The target is a MerR family transcriptional regulator from Pseudomonadota, possibly a single domain of the full protein. Its site is a largely helical surface that mixes aliphatic and charged side chains and is bordered by loops. The binder is a 125-residue nanobody (VHH), numbered sequentially along its chain rather than by an antibody scheme.

Target sequence: MIEGNPQPLAIASKVLAPDTLSALRRHPYHLVGWRIADRWAFDQPERLRALEAEGEILVLIRLLEQQQIEHEALLDSVEEQRAGMSPTEVLFQRGIELRL

Starting binder sequence: QVQLQESGGGLVQPGGSLRLSCAASGLTSRTRFMGWFRQAPGKEREFVAMIRLGGDFIDYADSVKGRFTISRDNGKNTVYLQMDSLKPEDTAVYYCAAFSVTRTSSGGPEIYASWGQGTQVTVSS

Co-folded model of the target and the binder:
């Protein structure tokens, strides 16, 4: 779990190359996806670098798909969230894989 | 299985224009993106442009921004690359790609690519 309230991509910027970061920043639909990138950079920096090595565009594509999966699950879970479950707890209980 | 056929390549003078087409068959709801890559002799294949098949995402390599435009034909599974203000450094084989999402036993999505055969673009005086 990421501690504190970092700015989007603050952790990912320590792992990903500048060109990859520029690609991520060009797409405003990725604000939630930027936080997912930070989660991966914190939890799995080696796996994130390996994906980047295959192609920076693959990082972007994988992030877009992860963002959609997590967003849809959270939209379906309004009752759990009103009951006090965090978004991470909801995703975990629904079996959503958060790792790369 | 996704099959991709590029067309529209050729020889053009610097400053000229070409329009590439990529006809796709076998697309499913799992195919999320289509795009263009290019490979010049002695170089690695590089990204050129990409479009999400939902229509709300387009990206370009910095080297082609403002000169190339990717678009998609509604109702047909065809993606286009309009190339304007062509330069000799744009000379390459241009490949169409489609990116599909699969689910693994580990539960997360994985991306795989299908590639066309390529079309030669040559920019020379």
């Amino acid at each position: 779990m990421i501690e504190g309230n970092p700015q989007p991509l603050a952790i990912a910027s320590k792992v990903l190359a500048p060109d990859t970061l520029s690609a991520l920043r060009r797409h405003p639909y990725h604000l939630v996806g930027w936080r997912i990138a930070d989660r991966w950079a914190f939890d799995q920096p080696e796996r994130l670098r390996a994906l980047e090595a295959e192609g920076e565009i693959l990082v972007l594509i994988r992030l877009l798909e992860q963002q959609q999966i997590e967003h849809e699950a959270l939209l379906d879970s309004v009752e759990e969230q009103r009951a006090g479950m965090s978004p991470t707890e909801v995703l975990f209980q629904r079996g959503i894989e958060l790792r790369l | 299985q996704v099959q991709l056929q590029e067309s529209g390549g050729g020889l053009v003078q610097p400053g000229g224009s070409l329009r590439l087409s990529c006809a796709a068959s076998g697309l499913t709801s799992r195919t999320r993106f289509m795009g263009w890559f290019r490979q010049a002799p002695g170089k690695e294949r590089e990204f050129v442009a990409m479009i999400r098949l939902g229509g709300d995402f387009i990206d370009y390599a910095d080297s082609v921004k403002g000169r190339f435009t990717i678009s998609r034909d509604n109702g047909k599974n065809t993606v286009y690359l309009q190339m304007d203000s062509l330069k000799p450094e744009d000379t390459a084989v241009y490949y169409c790609a489609a990116f599909s999402v699969t689910r693994t036993s580990s539960g997360g999505p994985e991306i795989y690519a299908s590639w066309g055969q390529g079309t030669q673009v040559t920019v020379s005086s």

All structures and binding outcomes here are computed, not measured. Each trial modifies the best design so far, called the reference, and is compared with it. The first reference is the starting binder, which cannot be placed on the target with confidence.

## Trial 1: F57Q and S106D

The binder receives polar replacements at F57 in CDR2 and S106 in CDR3, neither of which has assignable contacts. The predicted outcome is a loss of affinity. The binding mode remains uncertain, so contacts offer no explanation, and both substitutions are dropped.

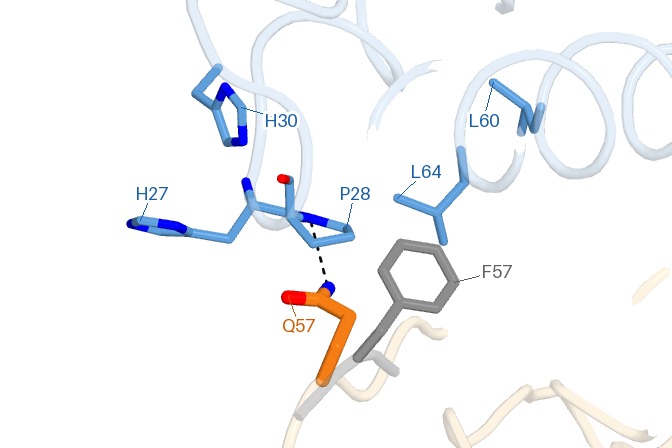
F57Q with target H27, P28, H30, L60 and L64; in the close-ups the old side chain is gray, the new one orange and target residues blue. These views use one predicted model apiece and draw its polar contacts as dashes; the text goes by what most predictions agree on, which may be fewer bonds.

## Trial 2: F33L and G108T

Binder F33 in CDR1 becomes aliphatic and G108 in CDR3 acquires a branched side chain. Their original contacts are unknown. When the pair is introduced into the reference, predicted binding declines. There is again no reliable complex to interpret, and the starting binder is retained.

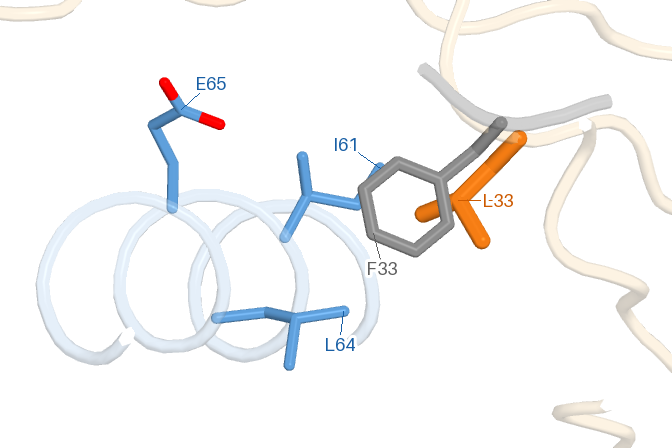
F33L with target I61, L64 and E65.

## Trial 3: F33Y and F99Y

Two binder phenylalanines without established contacts, F33 in CDR1 and F99 in CDR3, each gain a hydroxyl. The modelled binder probably holds the target far more tightly as a result.

A defined complex emerges. Binder Y33 lies against target I61, L64 and E65 and hydrogen bonds to E65, while binder Y99 rests on target L58 and I61. Tyrosine plausibly suits this helix because its ring covers aliphatic side chains while its hydroxyl can reach a neighbouring carboxylate. This trial cannot divide the credit, and both substitutions enter the reference.

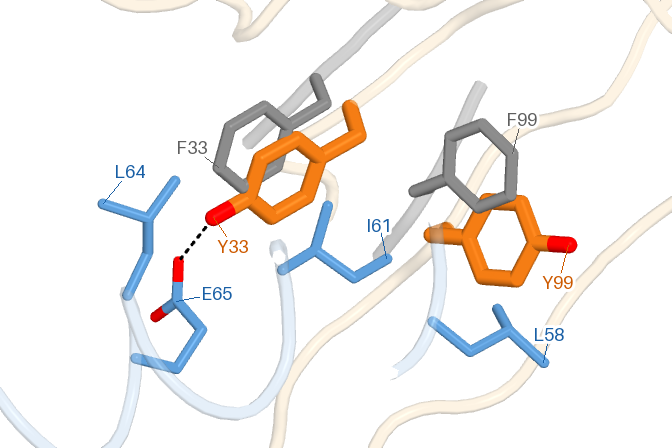
F33Y and F99Y with target L58, I61, L64 and E65.

## Trial 4: R52Q

Binder R52, in CDR2, forms a salt bridge with target E65 and a hydrogen bond to target Q68. For its replacement by glutamine, the predicted outcome is a gain of affinity.

Q52 only grazes target L64 and E65, so the contacts do not explain the gain. One possibility is that an arginine is redundant here, since binder R32 engages the same two target residues in the new design. R52Q is carried forward.

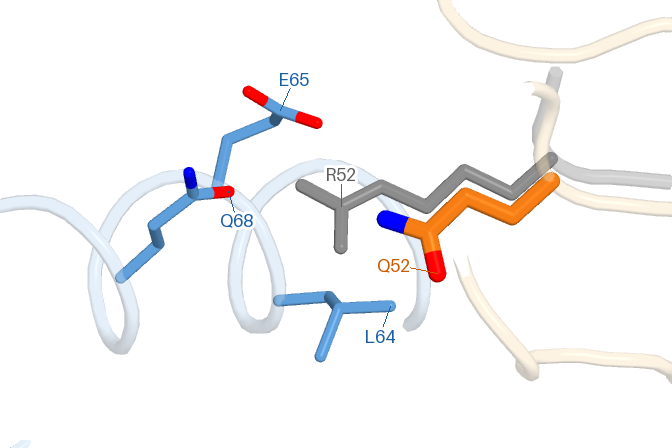
R52Q with target L64, E65 and Q68.

## Trial 5: Y33F and Q52R

Both substitutions restore starting residues. Binder Y33 contacts target I61, L64 and E65, with a hydrogen bond to the last, and binder Q52 lightly touches L64 and E65. When both are reverted, computed binding declines sharply.

The binder shifts on the target. Its F33 now meets target I57, L58 and I61, its R52 hydrogen bonds to the backbone of target E54, and its F37 leaves target I57. The design differs from that of trial 3 only by the hydroxyl at position 33, which suggests that this group helps fix the binder's position along the helix. The reference stands.

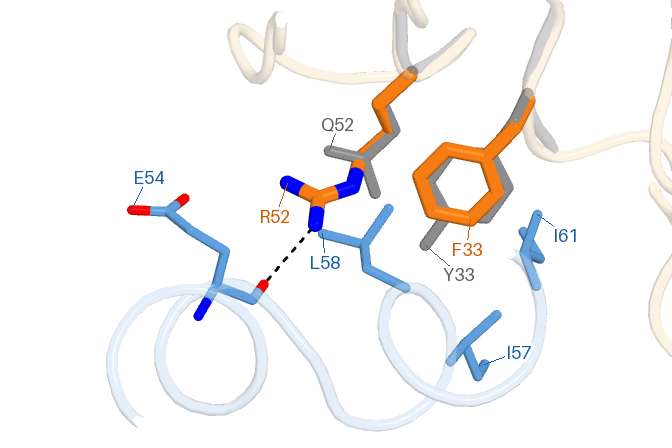
Y33F and Q52R with target E54, I57, L58 and I61, the old binder superposed on the new pose.

## Trial 6: P109I

Binder P109, in CDR3, sits against target R62 and I69. With isoleucine in its place, the binder is expected to hold the target about as tightly as before.

I109 keeps both contacts and adds target E65 and Q66, and binder G107 gains a backbone-to-backbone hydrogen bond with target E97. These additions may be offset by the loss of proline's rigidity. The substitution is not adopted in this trial.

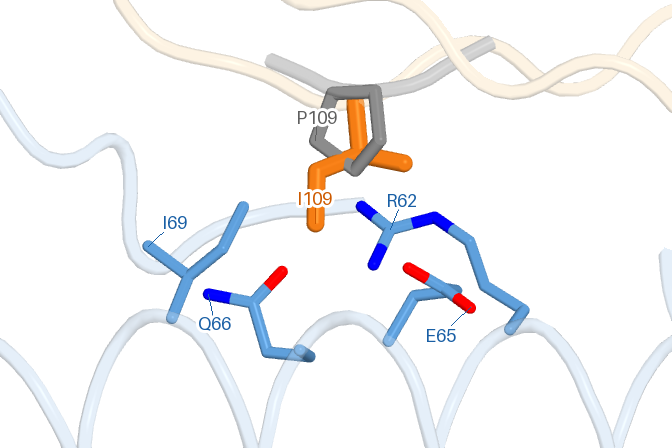
P109I with target R62, E65, Q66 and I69.

## Trial 7: F57Q and S106L

In the current reference, binder F57 contacts target P28, Y29, I57, L60 and L64, whereas binder S106 just brushes target E97. For glutamine and leucine at these respective positions, the predicted outcome is a large loss of affinity.

The variant has no dependable binding mode. Glutamine is a likely poor match for the broad nonpolar patch that the ring covers, although a contribution from S106L cannot be excluded. Neither is kept.

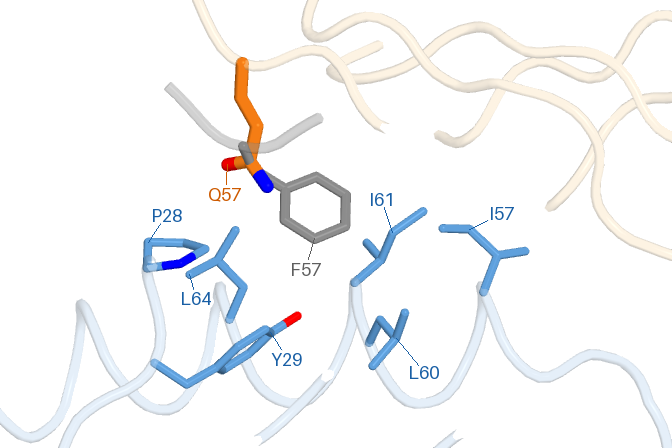
F57Q with target P28, Y29, I57, L60, I61 and L64.

## Trial 8: Y33F and V101L

Binder Y33 loses the hydroxyl that bonds to target E65, and binder V101, a CDR3 residue also touching E65, is enlarged. When these changes enter the reference, modelled binding declines.

The binder moves, and its F33 reaches only target I61 and L64. L101 still touches target E65. Binder P109 gains contact with target E97, while binder F37 loses target I57. The missing hydrogen bond is a plausible cause, but the effect of V101L is not isolated. Both are discarded.

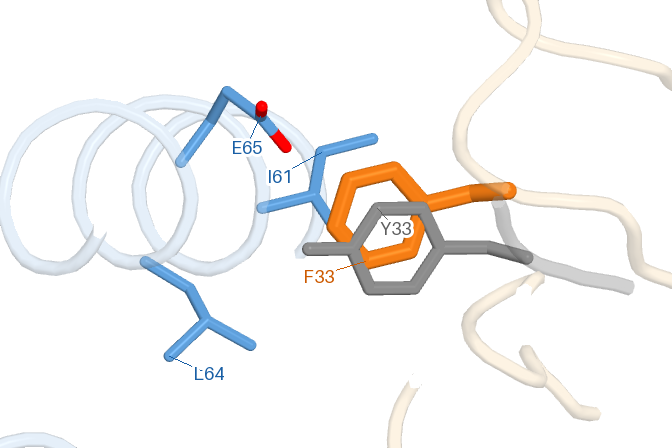
Y33F with target I61, L64 and E65.

## Trial 9: M50W and D56Q

Both positions lie in the binder's CDR2, where M50 touches target I57 and D56 rests against target H27 and hydrogen bonds to it. The substituted binder is predicted to hold the target much less tightly.

W50 contacts target I57 and L64, but Q56 finds no stable partner, and binder F57 loses target I57 and L60. A new salt bridge from binder D59 to target R26 does not compensate. The bulky tryptophan may displace F57, the lost H27 bond may be costly, or both. The reference is unchanged.

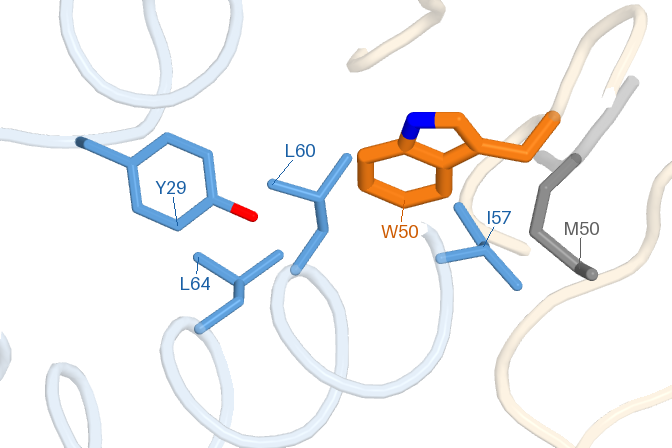
M50W with target Y29, I57, L60 and L64.

## Trial 10: Y33F

Here the only change is removal of the hydroxyl from binder Y33, which contacts target I61, L64 and E65 and hydrogen bonds to E65. The predicted outcome is a large loss of affinity.

F33 stays on target I61 and L64 but no longer engages E65. Binder F57 also loses target I57, while binder D59 pairs with target R26. This single substitution isolates the hydroxyl as important, most likely through its bond to E65. Tyrosine is retained.

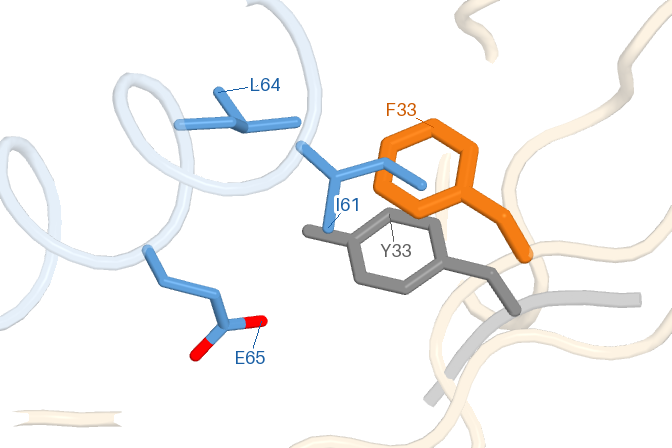
Y33F with target I61, L64 and E65.

## Trial 11: R32W and I111K

Binder R32, in CDR1, makes a salt bridge with target E65 and a hydrogen bond to target Q68. Binder I111, in CDR3, lies against target I61 and R62. When tryptophan and lysine replace them, predicted binding falls steeply.

The variant cannot be positioned reliably. Tryptophan cannot form the salt bridge, and lysine would put a positive charge beside a nonpolar side chain and an arginine. Either could account for the result, and both are rejected.

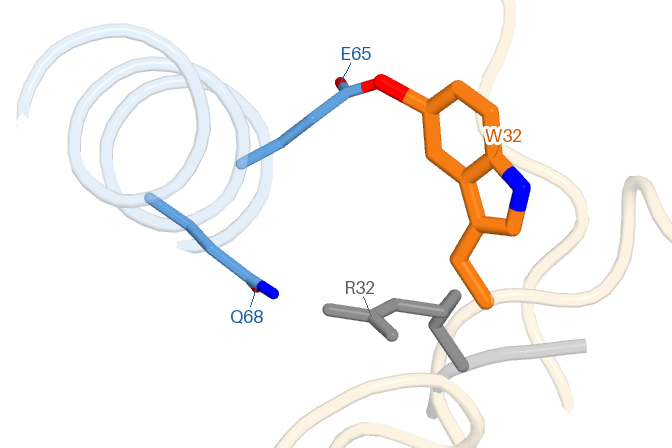
R32W with target E65 and Q68.

## Trial 12: Y33P

Proline replaces binder Y33, the ring that spans target I61, L64 and E65. By the computed estimate, this probably leaves the binder attached far less tightly. No well-defined complex results. Proline offers neither the ring's reach nor a hydrogen-bond donor, and may also distort the backbone. It is not kept.

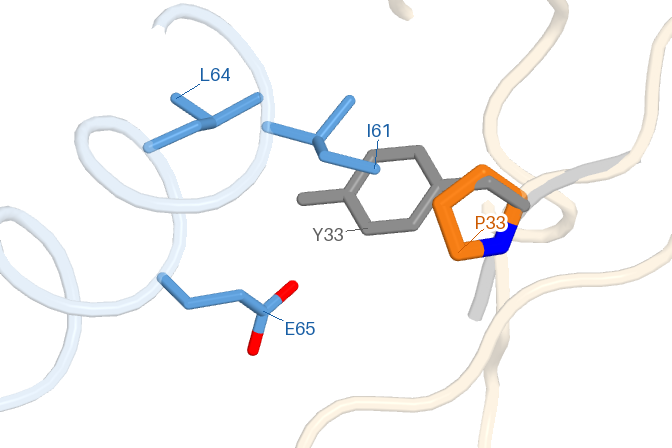
Y33P with target I61, L64 and E65, the variant superposed on the earlier design's pose.

## Trial 13: Y33R

Binder Y33, which covers target I61 and L64 and bonds to E65, becomes a long, positively charged residue. The predicted outcome is a large loss of affinity, and the binding mode becomes uncertain. Arginine could in principle pair with E65, but a flexible charged chain is presumably a poor cover for the aliphatic residues. Y33 remains in the reference.

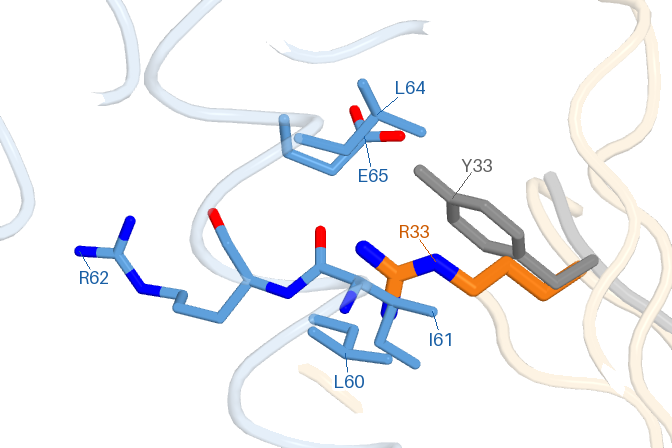
Y33R with target L60, I61, R62, L64 and E65, the variant superposed on the earlier design's pose.

## Trial 14: Y33S

Serine preserves a hydroxyl at binder position 33 but removes the ring that contacts target I61, L64 and E65. When it is introduced, modelled binding weakens greatly, and no trustworthy placement is found. Serine is probably too short to reach E65 or cover the helix. Together with Y33F, this suggests that both ring and hydroxyl are needed, and tyrosine stays.

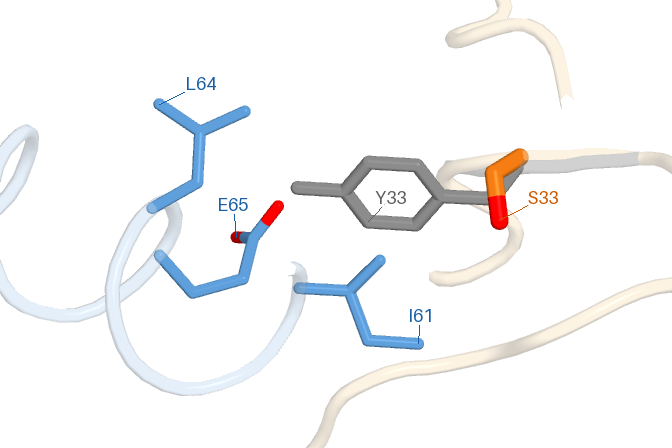
Y33S with target I61, L64 and E65, the variant superposed on the earlier design's pose.

## Trial 15: S29F and P109I

Binder S29, in CDR1, has no persistent target contact, and binder P109 touches target R62 and I69. With both substitutions, the binder is expected to hold the target more tightly.

As in trial 6, I109 contacts target R62, E65, Q66 and I69, and binder G107 bonds to the backbone of target E97. Binder F37 loses target I57. Because P109I alone is about neutral, the gain appears to require S29F, by itself or in combination. F29 has no lasting contact with the target, so the interface does not explain its effect, and an influence on CDR1 conformation is only a conjecture. Both substitutions join the reference.

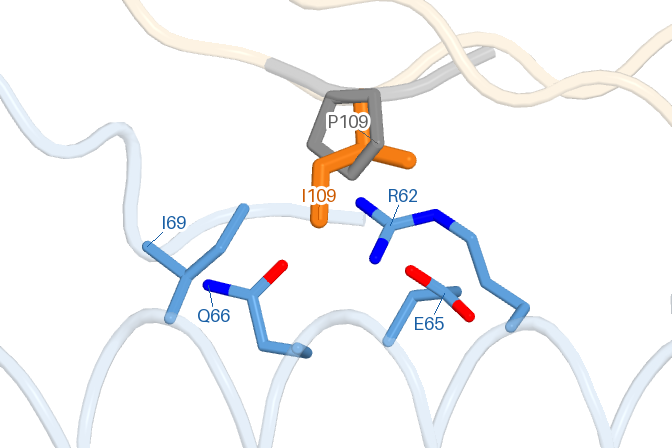
P109I with target R62, E65, Q66 and I69.

## Trial 16: F57M and I109F

Binder F57 covers target P28, Y29, I57, L60 and L64, and binder I109 covers target R62, E65, Q66 and I69. For methionine and phenylalanine at these respective positions, the predicted outcome is a loss of affinity.

M57 retains only target P28 and L64, while F109 keeps the same partners as isoleucine. Binder R103 loses target I69, and binder D59 moves from target I57 to L60. Poorer coverage of the nonpolar patch is the likelier cause, though the two changes are not separated. Neither is adopted.

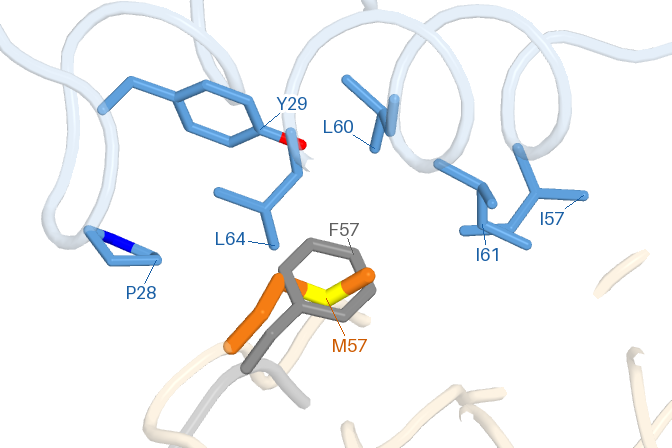
F57M with target P28, Y29, I57, L60, I61 and L64.

## Trial 17: Y33F and Q52W

Binder Y33 gives up the hydroxyl that bonds to target E65, and binder Q52, in marginal contact with target L64 and E65, becomes a large aromatic residue. When the pair is introduced, computed binding declines.

F33 touches target I61 and L64, and W52 touches target P28 and L64. Binder M50 gains target L60, and binder F57 and the backbone of binder I58 engage target R26. However, the hydrogen bonds from binder R32 to target Q68 and from binder D56 to target H27 disappear, as does the contact of binder F47 with target I57. The added packing apparently cannot replace the lost interactions, and the reference stands.

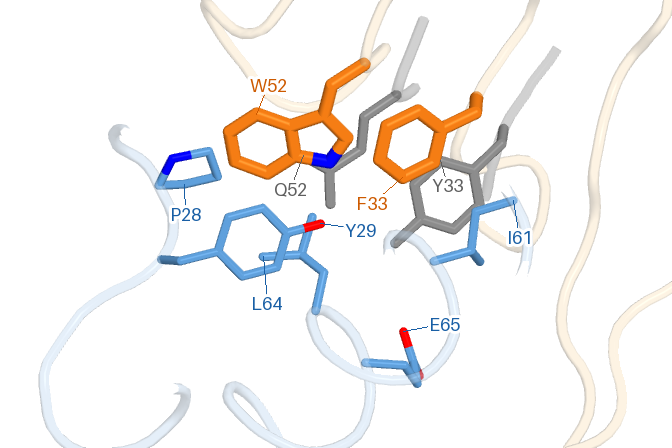
Y33F and Q52W with target P28, Y29, I61, L64 and E65.

## Overall best design

The best design is that of trial 15, carrying S29F, F33Y, R52Q, F99Y and P109I. It is predicted to bind far better than the starting binder, with a confidently modelled interface.

Final binder sequence: QVQLQESGGGLVQPGGSLRLSCAASGLTFRTRYMGWFRQAPGKEREFVAMIQLGGDFIDYADSVKGRFTISRDNGKNTVYLQMDSLKPEDTAVYYCAAYSVTRTSSGGIEIYASWGQGTQVTVSS

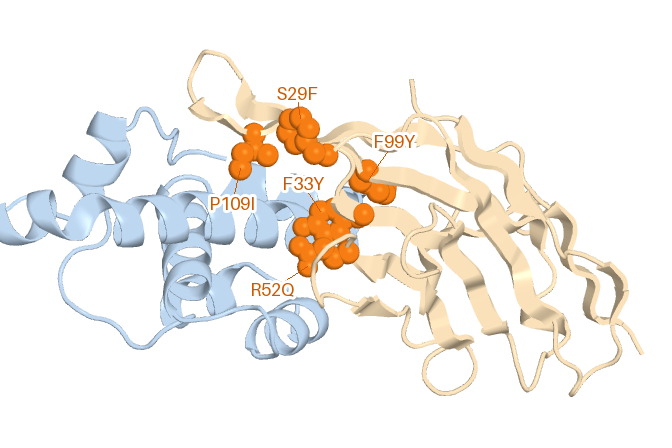
The final complex, with the target pale blue, the binder pale orange and side chains that differ from the start as orange spheres.

## What the predictions favor

The predictions favor aromatic cover for the target's aliphatic helix face, joined to polar contacts with target E65. The clearest preference is tyrosine at binder position 33, with its ring on target I61 and L64 and its hydroxyl on E65. Phenylalanine, proline, arginine and serine each fare far worse there.

Evidence at the other positions comes mostly from paired substitutions. It favors phenylalanine at binder position 57 for the patch spanning target P28, Y29, I57, L60 and L64, and tyrosine at 99 for target L58 and I61. It also supports arginine at binder position 32 for target E65 and Q68, aspartate at 56 for target H27, and a nonpolar residue at 111 beside target I61 and R62. Binder position 109 accepts proline or isoleucine, while glutamine at 52 and, alongside I109, phenylalanine at 29 help for reasons the contacts leave open.

The models argue against polar or nonaromatic residues at binder position 57, extra bulk at 50 combined with loss of D56, and any exchange of the Y33 hydroxyl for packing elsewhere. Binder D59, D62 and K65 remain near like charges on target E56, D19 and R26, respectively, and the effect of substituting them is untested.